A phenylalanine sits in the extended tail of our target, S-adenosylmethionine decarboxylase proenzyme. That tail, together with a nearby helical face, forms the site for a 90-residue minibinder. Every structure and outcome here is a computer's prediction, and nothing has been measured at the bench.

The target: MHALGTHLLVELKDCQNERLNDVSFIRQAMLDAALEAKATIVDERFHEFSPFGVSGVVVIAESHLTIHTWPEYRYAAVDIFTCGDTLKPEVAALHLANSFLSKNPSIHEVKRGIIGIQNEKVPHKTTGTETENSPEEKGKTQSDERSKDFEVVY

The starting binder: GFHYLNVSDETFRRMVRILKKNKREGARVLGRLYEENGNIYLKVTLRDKDGNVYGKKEVAEDLKEEFKDEYDVFSLEFSEYVLVRFKKKQ

The binder's first strand pairs with target residues 146 to 152, while its third and fourth strands lie against the helix bearing E90 and L94. Each round mutates the working design, the best so far, and is compared with it.

What happens with R85->Y, where the binder's fourth-strand arginine rests on target L94? Computed binding goes down, and the starting binder stays. The variant has no reliable pose, so contacts cannot tell us why.

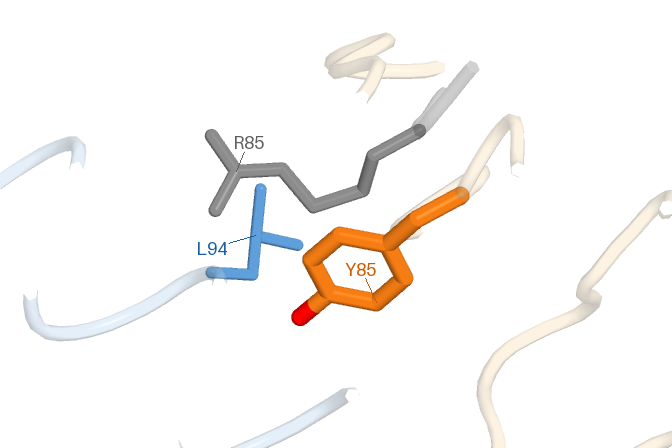
R85->Y beside target L94, with the old side chain gray, the new one orange and the target blue, as in all close-ups. Dashes in these pictures mark polar contacts in a single prediction; a bond that most other predictions lack is treated as absent in the text.

And Y34->F, given that this first-strand tyrosine touches target K88 and S147 and hydrogen-bonds to E90? Computed binding goes up sharply, making this the working design. F34 keeps K88 and S147 and adds V91, while binder K43 forms a salt bridge with E90. Losing the hydroxyl probably lets the ring settle against valine and frees the glutamate for a charged partner.

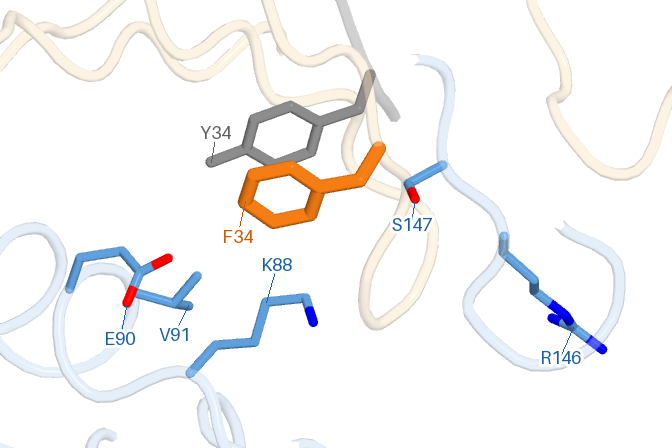
Y34->F with target K88, E90, V91, R146 and S147.

Does E77->V matter, when this third-strand glutamate only grazes target I107? Computed binding goes down steeply, and we keep E77. The valine merely brushes P105, S106 and I107, and binder R32 loses a salt bridge to E145. These contacts hardly explain so large a fall.

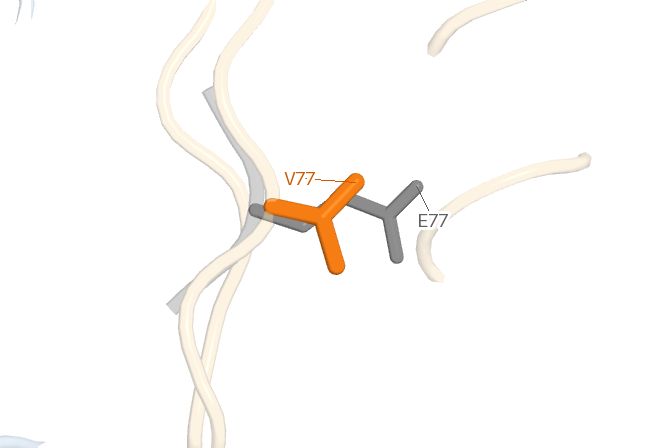
E77->V, with no target residue near enough to draw.

What about V29->I, F34->Y and F78->M together? Binder V29 pairs with target V152, F34 touches K88, V91 and S147, and F78 lies on E90 and I107. Computed binding goes down a long way, so the set is dropped. I29 keeps its contacts, M78 trades E90 for L8, and Y34 returns to E90 as the K43 salt bridge disappears. The hydroxyl is a suspect, given its earlier solo test, though the other mutations may contribute.

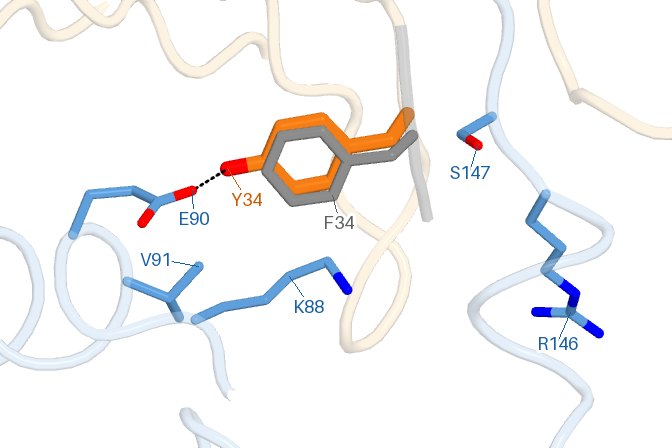
F34->Y with target K88, E90, V91, R146 and S147.

How does L76->I fare, where the third-strand leucine nestles among target A93, L94, P105 and I107? Down goes computed binding, by a wide margin, and leucine stays. Isoleucine misses A93, and the K43 salt bridge is lost. The two are equally greasy, so this pocket seems to select for shape.

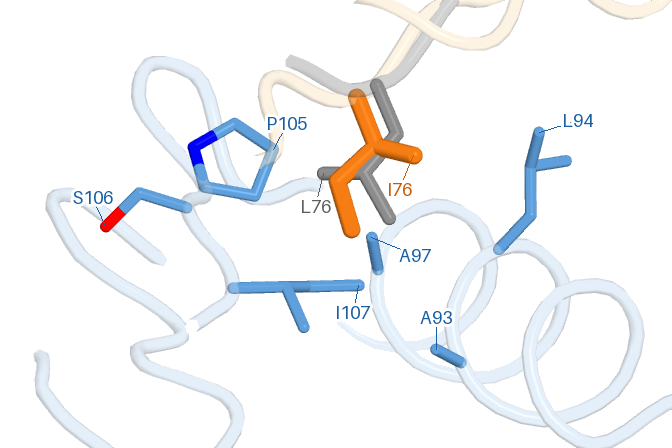
L76->I among target A93, L94, A97, P105, S106 and I107.

Suppose we combine F12->H, R13->S and L83->F? In the binder's first helix, F12 touches target F150 and R13 has no steady partner; fourth-strand L83 covers E90 and L94. Computed binding goes down, and none is kept. H12 still meets F150 and F83 adds V91, but binder R32 lets go of E145 and S147. We cannot single out a cause.

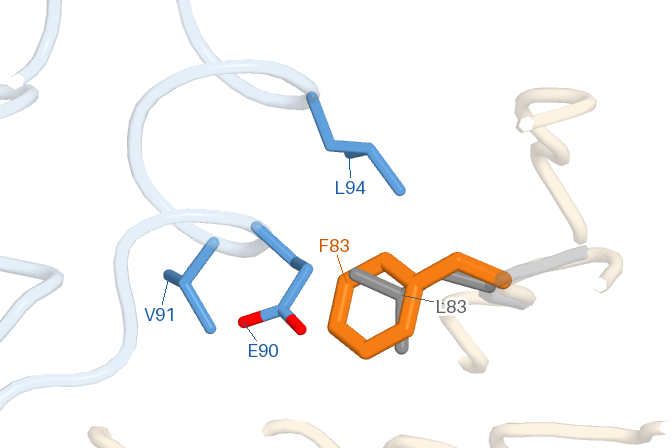
L83->F with target E90, V91 and L94.

What do Y4->T and S79->E do in the binder's loops, where Y4 skims target S143 and R146 and S79 holds nothing steadily? Computed binding goes up, and both join the working design. T4 only grazes E145, E79 has no lasting partner, and binder N37 shifts its hydrogen bond from the backbone of target E36 to the side chain. The contacts offer no clear explanation.

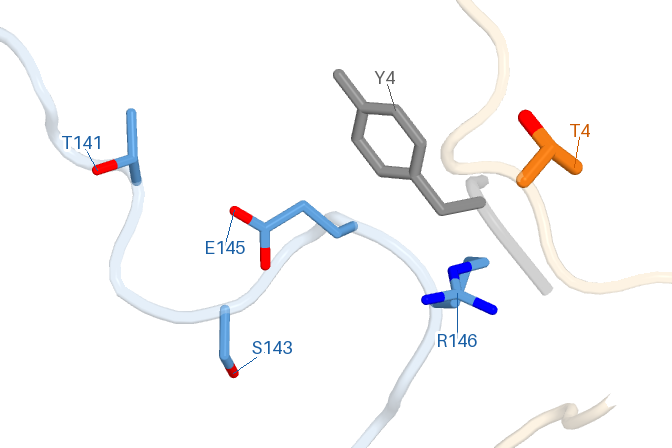
Y4->T near target T141, S143, E145 and R146.

Now L83->D, at a leucine lying across target E90, V91 and L94: which way? Computed binding goes down heavily, so L83 remains. Aspartate loses V91 and L94 and sits close to E90. Lost nonpolar packing and repulsion between the acids probably both count.

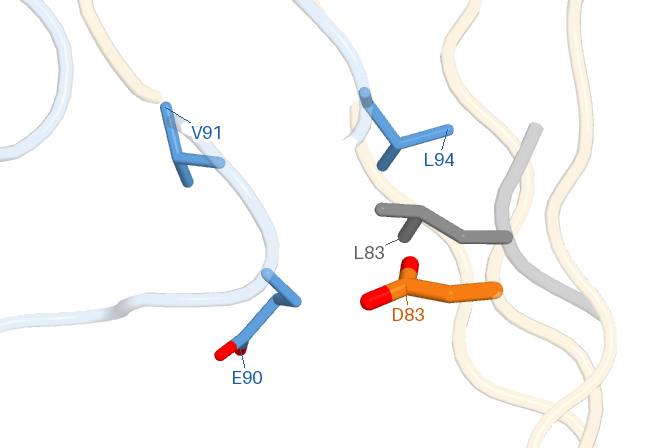
L83->D with target E90, V91 and L94.

And T4->D, where the binder's threonine just reaches target E145? Computed binding holds about level, and we keep T4. Aspartate finds no steady partner, so there seems little here to gain or lose.

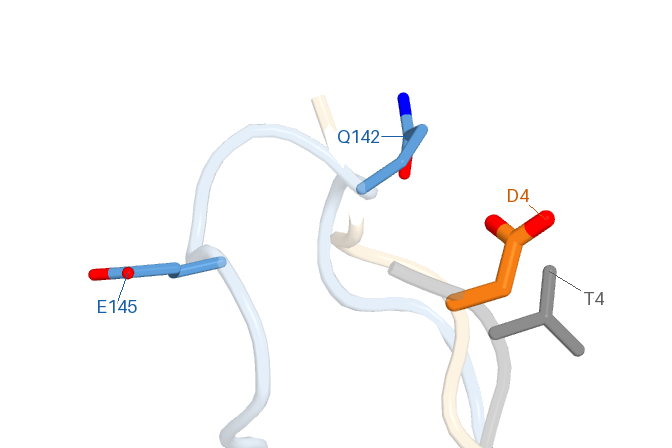
T4->D near target Q142 and E145.

What if T4->V, at that same glancing contact, accompanies L76->T in the pocket of target A93, L94, P105 and I107? Computed binding goes down markedly, and both are discarded. V4 meets R146, while T76 hydrogen-bonds to N98 but keeps only L94 of its old partners. The underfilled pocket is the likelier cause, although the pair is not separated.

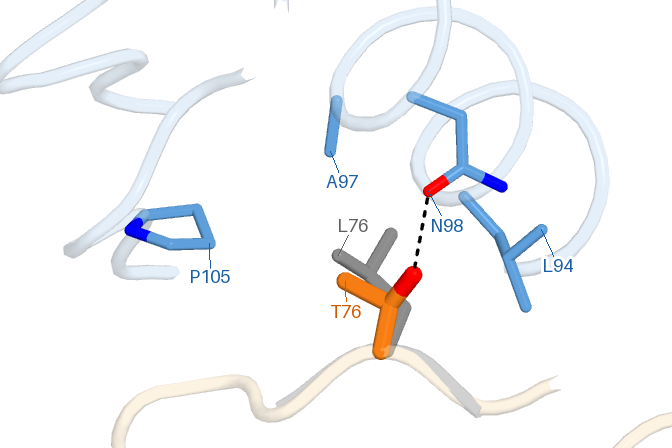
L76->T with target L94, A97, N98 and P105, the old binder laid onto the new pose.

How about E36->D with L76->S? The binder's first-strand E36 forms salt bridges with target K38 and K88, and L76 fills its four-residue pocket. Computed binding goes down substantially, leaving the working design unchanged. D36 keeps only the K38 bridge and lies near the target's own E36, while S76 scarcely reaches L94 and P105. Repulsion and an emptied pocket could each contribute.

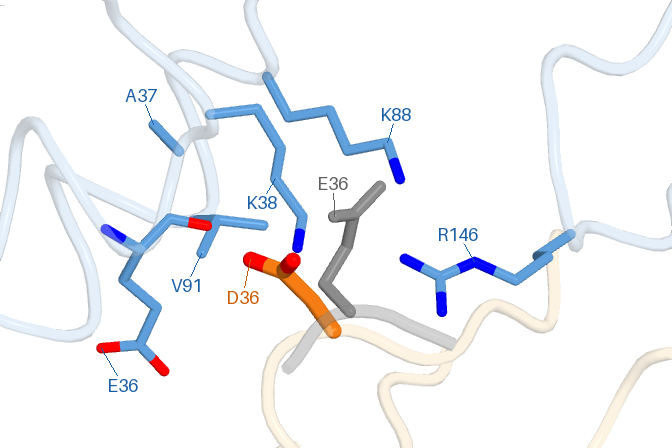
Binder E36->D with target E36, A37, K38, K88, V91 and R146.

Where does binder E36->I take us, replacing the glutamate that bridges target K38 and K88? Computed binding goes up, and we carry it forward. I36 lies against both lysines, V91 and target E36. Lysines have long hydrocarbon stems, and covering those and the valine may be worth more than exposed salt bridges.

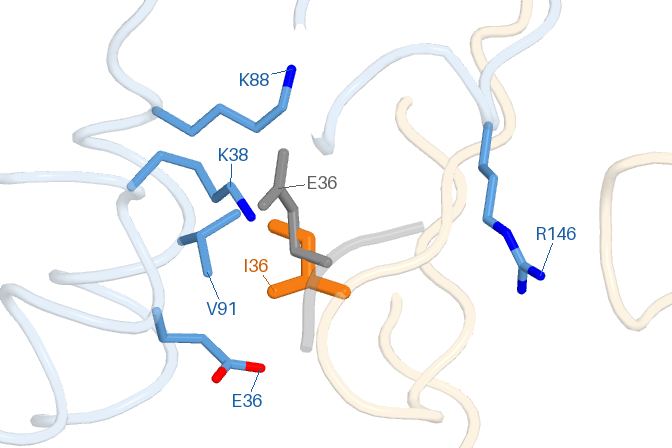
Binder E36->I with target E36, K38, K88, V91 and R146.

What follows from G31->V, F34->E and F78->V? Binder G31 pairs with the backbone of target F150, F34 touches K88, V91 and S147, and F78 covers E90, A93 and I107. Computed binding goes down sharply, and the trio is set aside. E34 bridges to K88 but loses V91, and V78 retains only I107. V31 touches F150 as binder L19 and L42 lose it, suggesting crowding, though any of the three could be responsible.

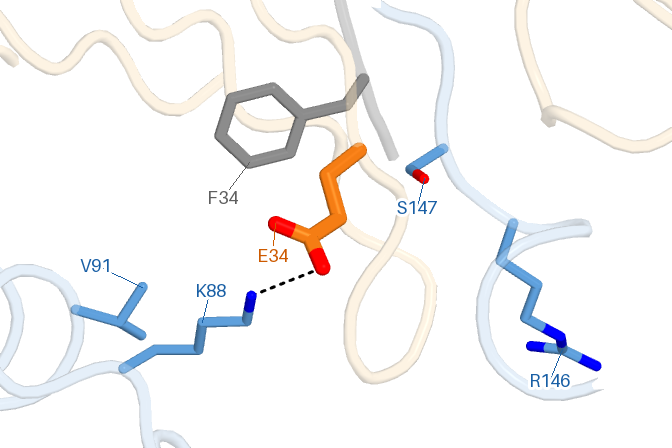
F34->E with target K88, V91, R146 and S147.

What does T4->D do now that the binder threonine's backbone hydrogen-bonds to target R146? Computed binding is essentially unchanged, and T4 stays. Aspartate keeps that bond and also leans on R146, a contact apparently too peripheral to matter.

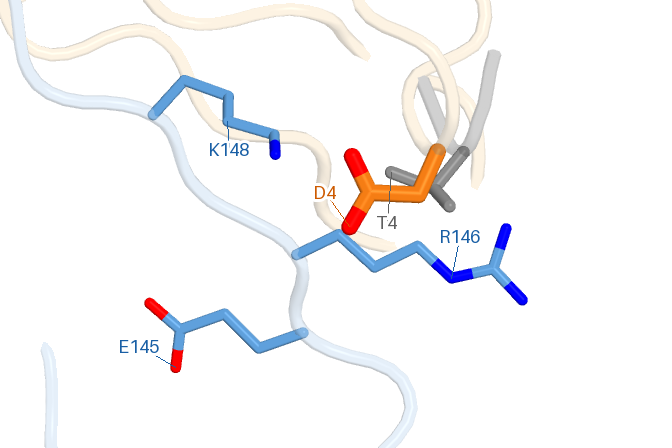
T4->D near target E145, R146 and K148.

And L33->Q, L76->R and F78->Y together? Binder L33 pairs with the backbone of target K148, while L76 and F78 share A93 and I107 among their partners. Computed binding goes down drastically, and none is adopted. No trustworthy pose emerges, so we can only suspect that a long, charged arginine suits the nonpolar pocket poorly.

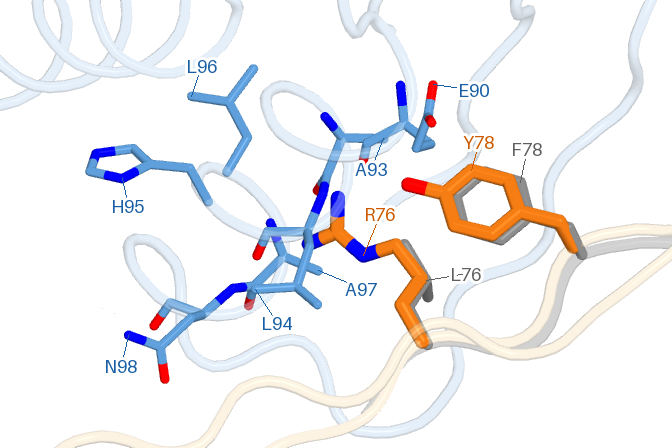
L76->R and F78->Y with target E90, A93, L94, H95, L96, A97 and N98, the variant laid onto the earlier design's pose.

What of L19->V and K20->Y in the binder's first helix, where both residues touch target V152 and L19 also meets F150? Computed binding stays about the same, so the working design stands. V19 loses steady contact, Y20 keeps V152, and binder V16 picks up F150, perhaps compensating.

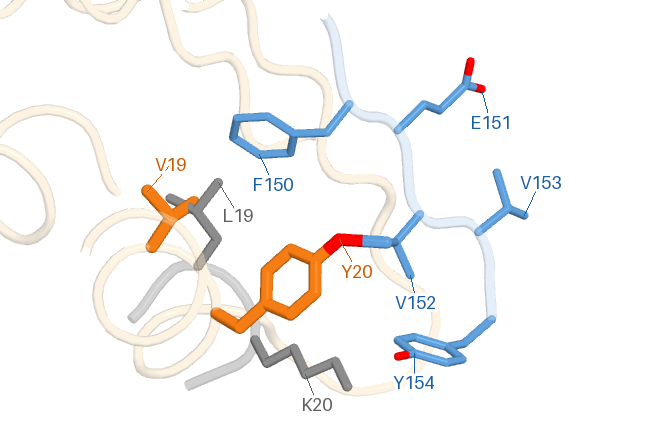
K20->Y and L19->V with target F150, E151, V152, V153 and Y154.

How do K23->A, L33->K and F74->V fare? The binder's loop residue K23 touches target V152, V153 and Y154, L33 pairs with K148, and third-strand F74 covers L94, A97 and N98. Computed binding goes up, and all three are kept. A23 retains only Y154, K33 preserves the backbone bond, and V74 gives up A97. Binder G26 and A27 now form backbone hydrogen bonds with Y154. This longer strand pairing may explain the gain, but no one mutation can claim it.

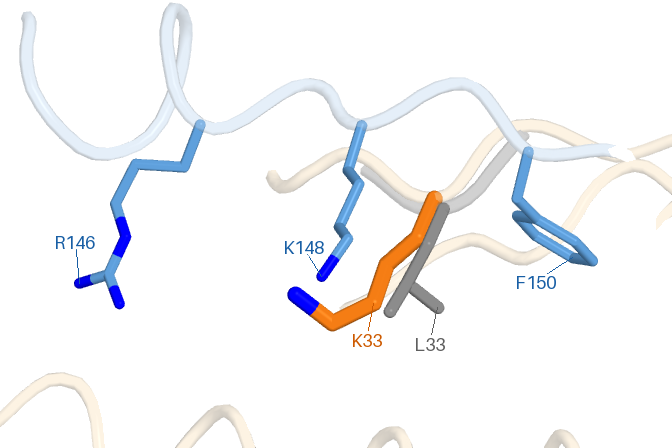
L33->K with target R146, K148 and F150.

That design is the best overall, with a confidently modelled interface and computed binding far above the start. It carries Y4->T, K23->A, L33->K, Y34->F, E36->I, F74->V and S79->E.

Its sequence: GFHTLNVSDETFRRMVRILKKNAREGARVLGRKFEINGNIYLKVTLRDKDGNVYGKKEVAEDLKEEFKDEYDVVSLEFEEYVLVRFKKKQ

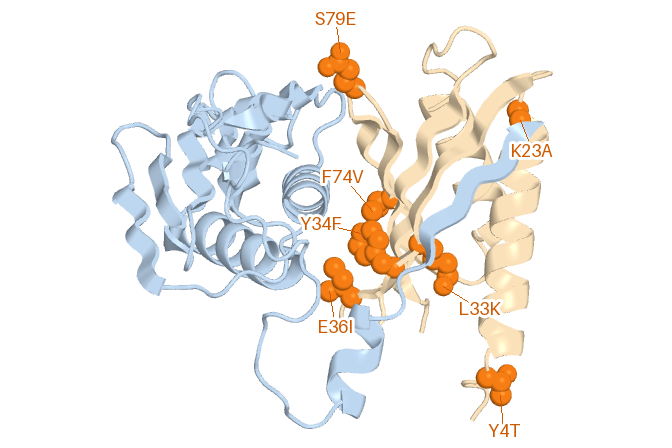
The final complex, target pale blue and binder pale orange, with side chains that differ from the start as orange spheres.

So what does this target want? The predictions favor a binder strand paired with the tail from K148 to Y154, with binder F12, L19 and L42 around target F150, and R28 and R32 meeting E151 and D149. Around target V91 and the neighboring lysines, they favor nonpolar side chains: phenylalanine at binder position 34 and isoleucine at 36. Along the helix, they favor leucine at 76 for the pocket of A93, L94, P105 and I107, leucine at 83, and phenylalanine at 78, though 78 is never varied alone. Target E90 appears best served by binder K43, and binder position 4 accepts threonine or aspartate alike.

The predictions argue against a hydroxyl on the ring at 34, an acid at 83, and anything tried in place of leucine at 76. They also disfavor valine at 77 and tyrosine at 85, for reasons the contacts leave open.